# Mutating a minibinder against an Hcp1 family effector

The target is an Hcp1 family type VI secretion system effector from Burkholderiaceae, possibly a single domain of it.

Target sequence: MSGSNIWLKMSDIEGDSTDFGHEGEIDVMSWRWRLSKGSRNAVGKATTVHHLSIAHPVGAMSTSLISHMTMNRVAGEAVLSWRDPTAQAIPAGLGKVTPPKDSVKIIMKNVMIMDIEPFGYQMGHFEEVLLSFDVVKIESIKLRAGIPAGTVTAQYVCRPESF

Starting binder sequence: ITLKDLEDIFRLMTAAYADSDAVKTIRKYAYKDEDGADVEKTIITYKLGDVFTAELVKKDGAGILDFEGRRN

In silico complex, binder last:
Amino acid sequence: MSGSNIWLKMSDIEGDSTDFGHEGEIDVMSWRWRLSKGSRNAVGKATTVHHLSIAHPVGAMSTSLISHMTMNRVAGEAVLSWRDPTAQAIPAGLGKVTPPKDSVKIIMKNVMIMDIEPFGYQMGHFEEVLLSFDVVKIESIKLRAGIPAGTVTAQYVCRPESF
Amino acid sequence: ITLKDLEDIFRLMTAAYADSDAVKTIRKYAYKDEDGADVEKTIITYKLGDVFTAELVKKDGAGILDFEGRRN
């Protein structure tokens, strides 16, 4: 099994990743996110930042996720990270290295779990988890031969989509 | 968030692959819908083990921006 390149870190939720730089995070199989802007004649609403969903293999964290949802807990932060497979560990001096940089981070603030949908897929059991949040920050890092060459960020205040 | 913000986020999210060896496909469509409104759709897909897809649909000042990422 190859290593993961997509992770979700969520406050107070312990995943099972062992990947360098993402230890204890949730391995993510897939994720989806929509943003929309209504037409000018749409009364009251100009923009919706929709909830973000991830699919992950069922594991020990599944119980924590269900509890978090049913208790209506707000996680202070969740970070969805994506690492280019060509990214290289960075020498830090004294014989140490730092983890490779992630190409994209989607940083969500005041996160609630809105829905958990279990499903089966080919070789395993998975859960789709739907996240709402009040603020999102996007960090994108340009890589050149696996080395950071610049960072671009954007931040938006959101109104969560209602069920 | 404005339509320009959607365009900027589209560029920001897709920029990570600008200098990679990922297989990149870009598809652009322009057509009229049922009501005669002009629609513009741009789909960018990057494949490098993982698959990342970004889609921006624009129509008369409105827009929908969709992202999907998946492993292998």

Nothing here was measured in an experiment: every structure and every effect on binding is a computational prediction.

## 1. M13W/L65W

Is the M13W/L65W variant better, worse or the same as the starting design? Far worse, by prediction. In the binder's first helix, Trp13 meets the same target residues as methionine did: Trp31, Val104 and Ile106. In the binder's fourth strand, Trp65 keeps its backbone hydrogen bond to target Leu35 but loses leucine's side-chain contact with it.

Binder Leu6 also leaves target Ser36, and binder Phe67 stops nestling against target Trp33. The added bulk may crowd the interface, though neither tryptophan can be blamed individually. The starting design stays.

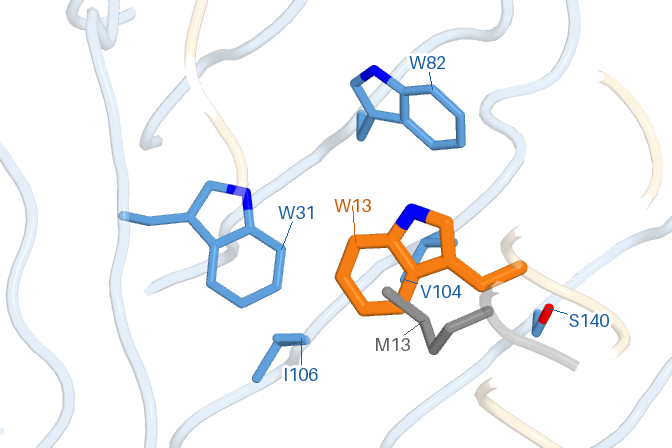
M13W near target Trp31, Trp82, Val104, Ile106 and Ser140, with the old binder laid onto the new pose, the old side chain gray, the new one orange and target residues blue. Here and below, any dashes link polar atoms that lie close in one sampled model; the text goes by what most predictions agree on, which may be fewer bonds.

## 2. Y17K/I64V

Would Y17K/I64V bind more weakly or more strongly? Probably neither; the predictions are roughly equal. Binder Tyr17, in the first helix, both touches target Trp82 and hydrogen-bonds to it. Lysine keeps only the touch, plausibly through its long carbon chain. Binder Val64 rests against target Arg34, as isoleucine did. The hydrogen bond appears dispensable, and neither mutation is kept.

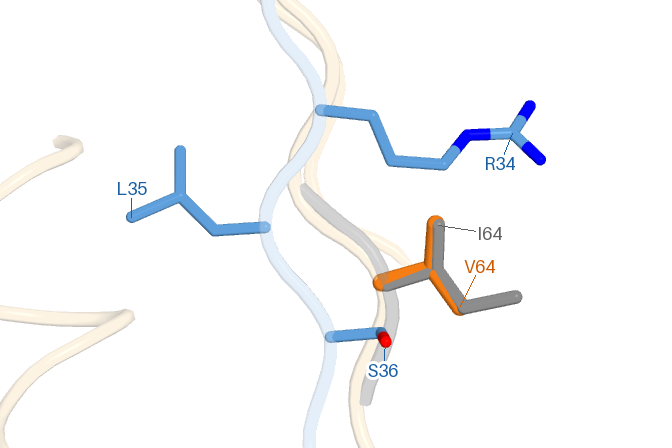
I64V beside target Arg34, Leu35 and Ser36.

## 3. D38N

Does D38N improve or worsen predicted binding? It looks neutral. Position 38, in the binder's second strand, has no stable contact with the target, whether charged or not. A hydrogen bond from binder Arg71 to target Ser4 disappears at no evident cost. Asp38 stays.

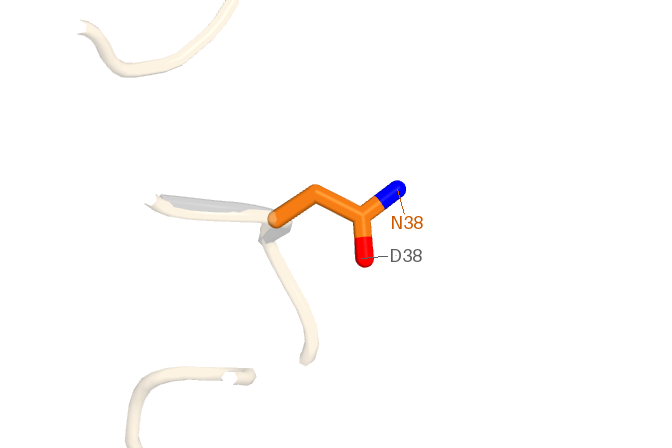
D38N, with no target residue near enough to draw.

## 4. L48W/F52P

Would L48W/F52P help or hurt the interaction? It is predicted to hurt. Binder Leu48, in a loop, lies against target Pro85, while binder Phe52, in the third strand, meets target Trp31 and Trp82. Neither replacement holds a contact, and the bond from binder Arg71 to target Ser4 goes too.

Proline lacks a backbone NH and may disturb the strand, or tryptophan may fit the loop poorly. The pair cannot tell us which, and both are dropped.

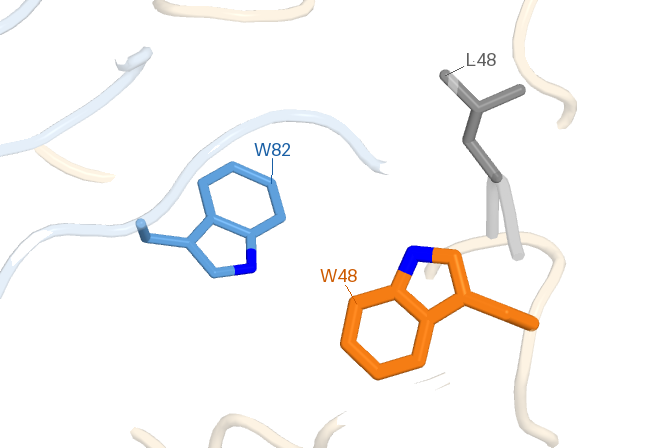
L48W with target Trp82, the old binder laid onto the new pose.

## 5. T14V

Weaker or stronger: the binder with T14V? Neither, as modelled. Threonine and valine are similar in shape, and neither engages the target from this spot in the binder's first helix, so exchanging a hydroxyl for a methyl probably matters little. Thr14 stays.

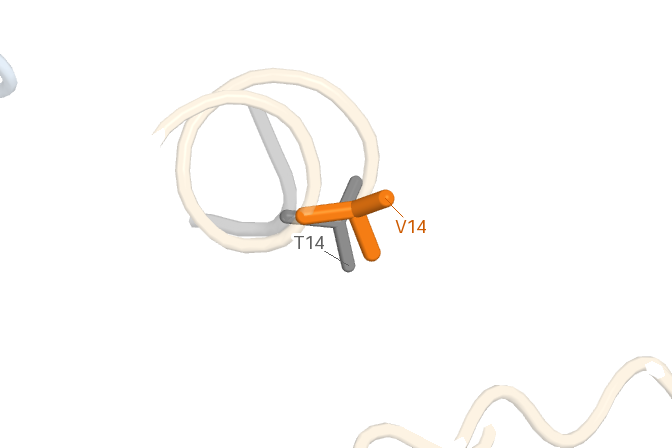
T14V, with no target residue within drawing range.

## 6. D21P

Is D21P better, worse or the same? About the same, the prediction says. Binder Asp21 sits in a loop with no lasting target contact, whereas proline reaches target Thr86. Binder Arg71 again loses its bond to target Ser4. The new contact brings no net gain, and the starting design remains the best so far.

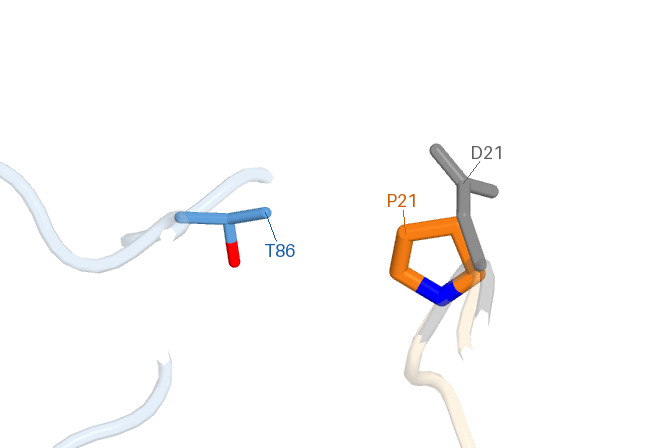
D21P next to target Thr86.

## 7. A16I/G63N

Would A16I/G63N bind more weakly or more strongly? More weakly, most likely, according to the model. Binder Ala16, in the first helix, touches target Ser103; isoleucine instead reaches Trp82, Val104 and Ser140. Binder Asn63 preserves glycine's backbone hydrogen bond with target Lys37.

Elsewhere, binder Leu3 meets target Lys37, and binder Asp19 forms a salt bridge with target Arg144. But binder Leu12 loses its backbone hydrogen bond to target Ser140, and binder Ala62 leaves target Ser39. The larger side chains may shift how the binder sits, so added contacts need not mean a better fit. Both mutations are dropped.

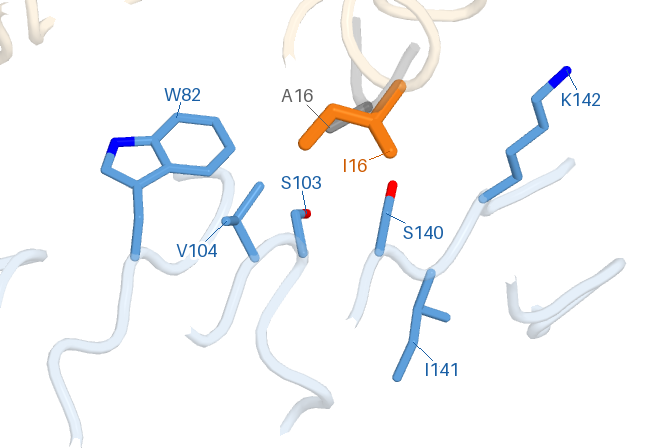
A16I among target Trp82, Ser103, Val104, Ser140, Ile141 and Lys142.

## 8. I64V

Does I64V alone improve or worsen binding? Neither, in the prediction. Valine is also β-branched, which suits the binder's fourth strand, and it still leans on target Arg34. Isoleucine's extra carbon seems unnecessary, as does the bond from binder Arg71 to target Ser4, absent once more. Ile64 stays.

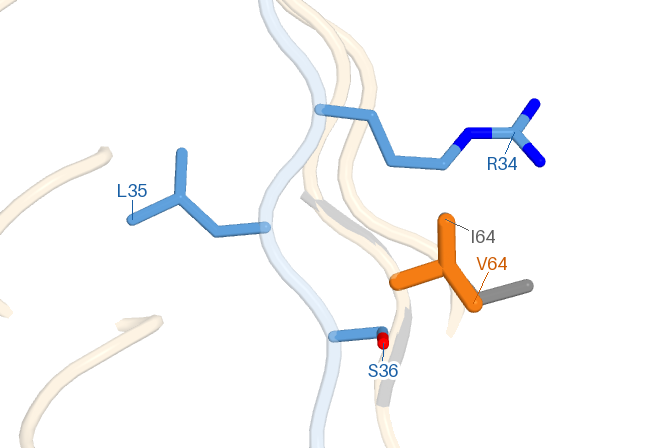
I64V alongside target Arg34, Leu35 and Ser36.

## 9. F52A

Would F52A help or hurt? Neither, really, as computed. Removing the binder's ring gives up its contacts with target Trp31 and Trp82, and the bond from binder Arg71 to target Ser4 also lapses. Meanwhile, binder Tyr46 settles against target Trp82 and hydrogen-bonds to target Asp84, perhaps compensating.

This suggests that losing the ring does not by itself explain step 4. Phe52 is retained.

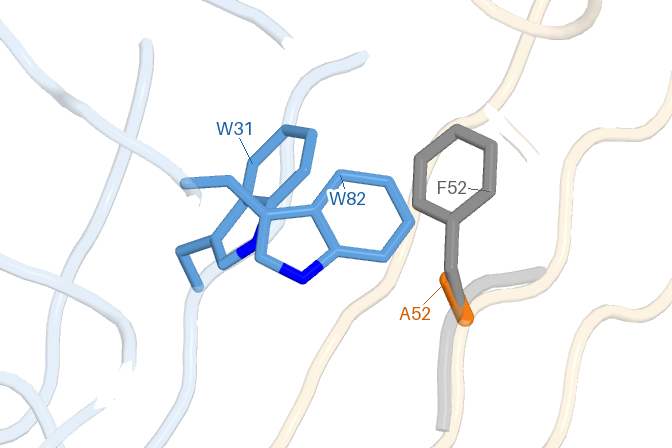
F52A with target Trp31 and Trp82.

## 10. E55Q/F67L

Weaker or stronger: the binder with E55Q/F67L? Stronger, by prediction. Position 55, in the binder's third strand, loses a charge but has no stable target contact before or after. In the fourth strand, Leu67 keeps phenylalanine's contacts with target Trp31 and Trp33, including the backbone hydrogen bond to Trp33, but no longer reaches Leu35.

Binder Ile1 also releases target Thr47, and binder Leu12 loses its backbone bond to target Ser140. These losses do not explain the gain. Leucine may fit the tryptophans more comfortably, but the charge change could matter too. Both mutations are carried forward in the best design so far.

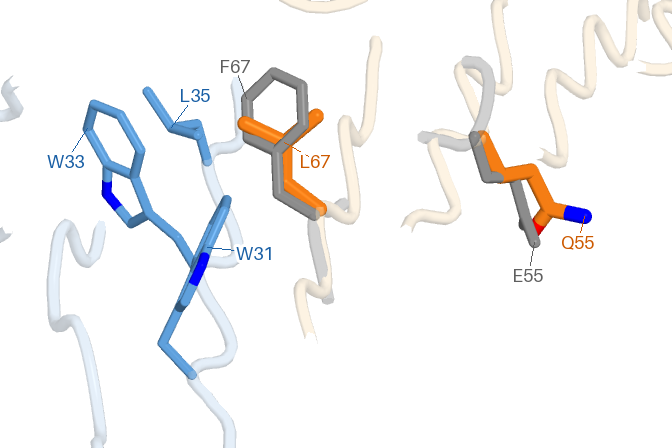
F67L and E55Q, with target Trp31, Trp33 and Leu35.

## 11. A62E

Is A62E better, worse or the same as the best design so far? The same, near enough, in the model. Glutamate, in the binder's fourth strand, keeps alanine's contact with target Gly38 and adds a hydrogen bond to the backbone of target Ser39. Water may compete for such a bond at a loop, leaving little benefit. Ala62 stays.

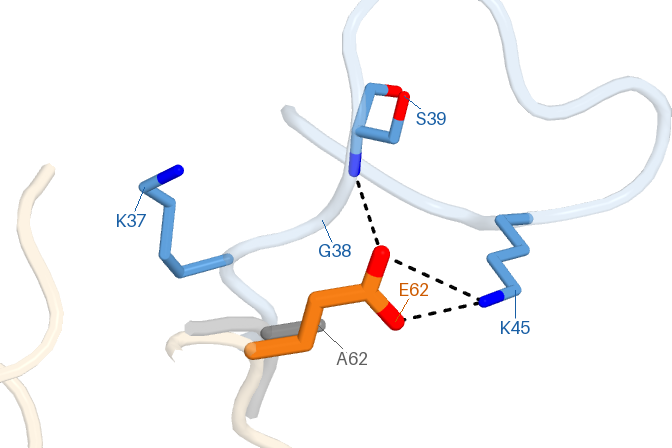
A62E near target Lys37, Gly38, Ser39 and Lys45.

## 12. Y17F/A62E

Would Y17F/A62E bind more weakly or more strongly? Probably neither; predicted binding is roughly equal. Binder Phe17 keeps tyrosine's contact with target Trp82 and adds Val104. Binder Glu62 lies along target Gly38 and Ser39, again bonding to the Ser39 backbone. As in step 2, the tyrosine hydroxyl looks optional. Neither mutation is adopted.

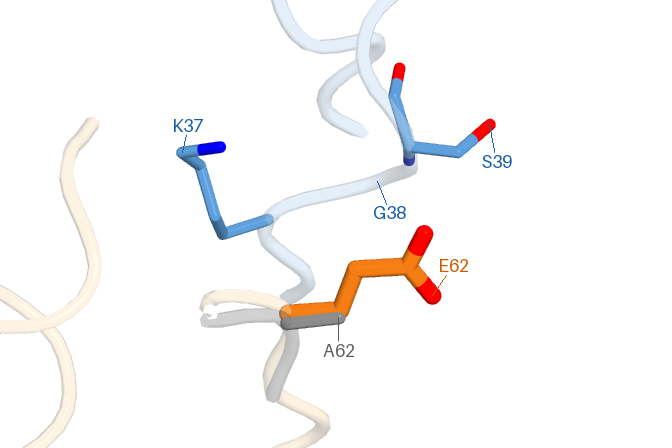
A62E beside target Lys37, Gly38 and Ser39.

## 13. L48D

Does L48D improve or worsen binding? It is predicted to improve it. In the best design so far, binder Leu48 no longer holds a target contact, and aspartate only grazes target Pro85. The new contacts arise in the first helix: binder Met13 gains target Ile106 and Ile138, and binder Tyr17 gains target Val104.

A small, charged residue may suit this loop better than leucine or tryptophan, indirectly letting the helix settle. L48D is carried forward, joining E55Q/F67L.

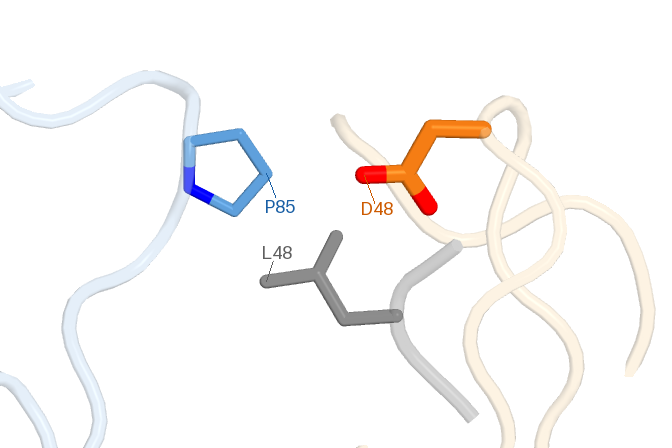
L48D near target Pro85, with the old binder laid onto the new pose.

## 14. A62G/L67Y

Would A62G/L67Y help or hurt? Hurt, the prediction says. Binder Gly62 gives up alanine's contacts with target Gly38 and Ser39 and just brushes Lys37. Binder Tyr67 retains leucine's contacts with target Trp31 and Trp33 and the backbone bond, while binder Met13 shifts from target Trp31 to Trp33.

Glycine may loosen the strand, or tyrosine's larger, more polar ring may sit poorly against the tryptophans. Their effects cannot be separated, and both are dropped.

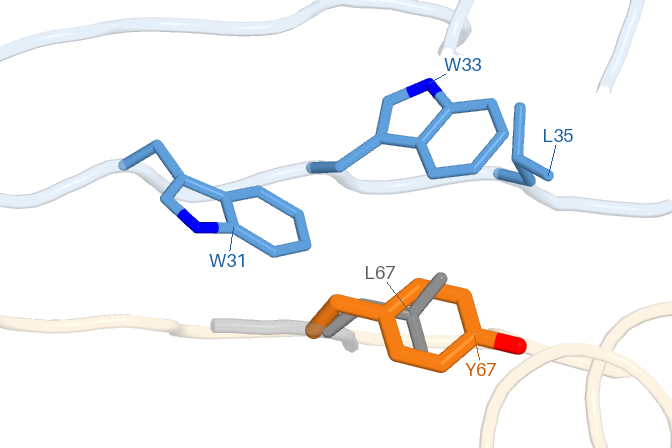
L67Y with target Trp31, Trp33 and Leu35.

## 15. L12M

Weaker or stronger: the binder with L12M? Neither, as predicted. Binder Leu12 touches target Ile138 from the first helix; the longer methionine also reaches Val152 and Ala154. Binder Met13, however, loses target Trp31, which may offset the gain. Either hydrophobic side chain seems acceptable, and Leu12 stays.

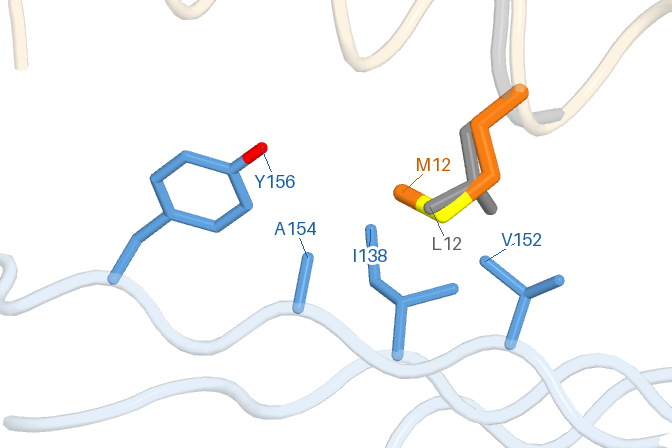
L12M among target Ile138, Val152, Ala154 and Tyr156.

## 16. E68S

Is E68S better, worse or the same? Computationally, about the same. Binder Glu68, in the fourth strand, lies against target Arg32 without a salt bridge, and serine keeps that contact, so the charge seems unimportant. Binder Met13 again loses target Trp31, with no clear penalty. Glu68 stays.

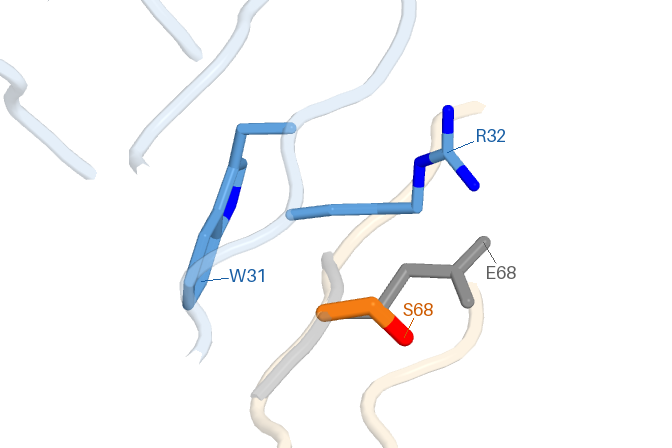
E68S beside target Trp31 and Arg32.

## 17. L6I/D19P

Would L6I/D19P bind more weakly or more strongly? Probably neither, by prediction. In the first helix, binder Ile6 keeps leucine's contacts with target Leu35 and Ser36 and adds Lys37. In the following loop, proline gives up Asp19's faint contacts with target Asp84 and Lys142. Binder Ile9 gains target Trp33 and binder Ile64 gains target Ser36, without net benefit. Neither mutation is kept.

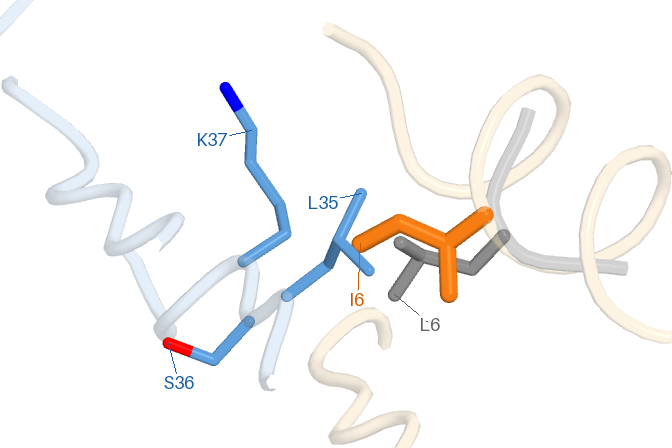
L6I near target Leu35, Ser36 and Lys37.

## What this target wants

The best design overall carries L48D/E55Q/F67L. It is predicted to bind far better than the starting design, and its interface is modelled with confidence.

Final binder sequence: ITLKDLEDIFRLMTAAYADSDAVKTIRKYAYKDEDGADVEKTIITYKDGDVFTAQLVKKDGAGILDLEGRRN

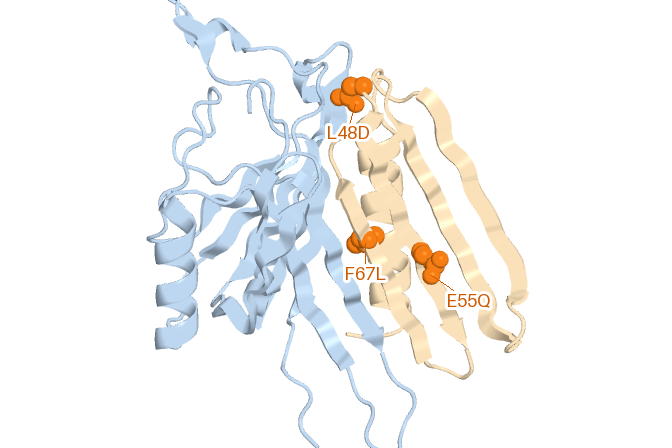
The whole final complex, with the target pale blue, the binder pale orange and the side chains that differ from the start as orange spheres.

The predictions favor a binder strand that pairs with the target's strand. Binder Gly63, Leu65, Leu67, Gly69 and Arg71 make backbone hydrogen bonds with target Lys37, Leu35, Trp33, Trp31 and Met29, respectively. Leucine appears to suit positions 65 and 67, and binder Asp66 adds a salt bridge to target Arg34.

They also favor a hydrophobic face on the first helix. Binder Leu6 meets target Leu35, binder Ile9 and Leu12 meet target Ile138, and binder Met13 and Tyr17 cover the patch around target Trp31, Trp82, Val104 and Ile106. Binder positions 12, 17, 52, 64 and 68 tolerate the conservative or smaller replacements tried, and position 17 even accepts lysine. In the binder's loop, aspartate at position 48 is the only isolated mutation with a predicted gain.

The combinations to avoid, by prediction, are tryptophans at binder positions 13 and 65, tryptophan at 48 with proline at 52, isoleucine at 16 with asparagine at 63, and glycine at 62 with tyrosine at 67. Each includes a bulkier side chain, though none isolates bulk as the cause. Overall, the predictions favor intact strand pairing and moderately sized hydrophobic side chains over extra bulk or extra peripheral contacts.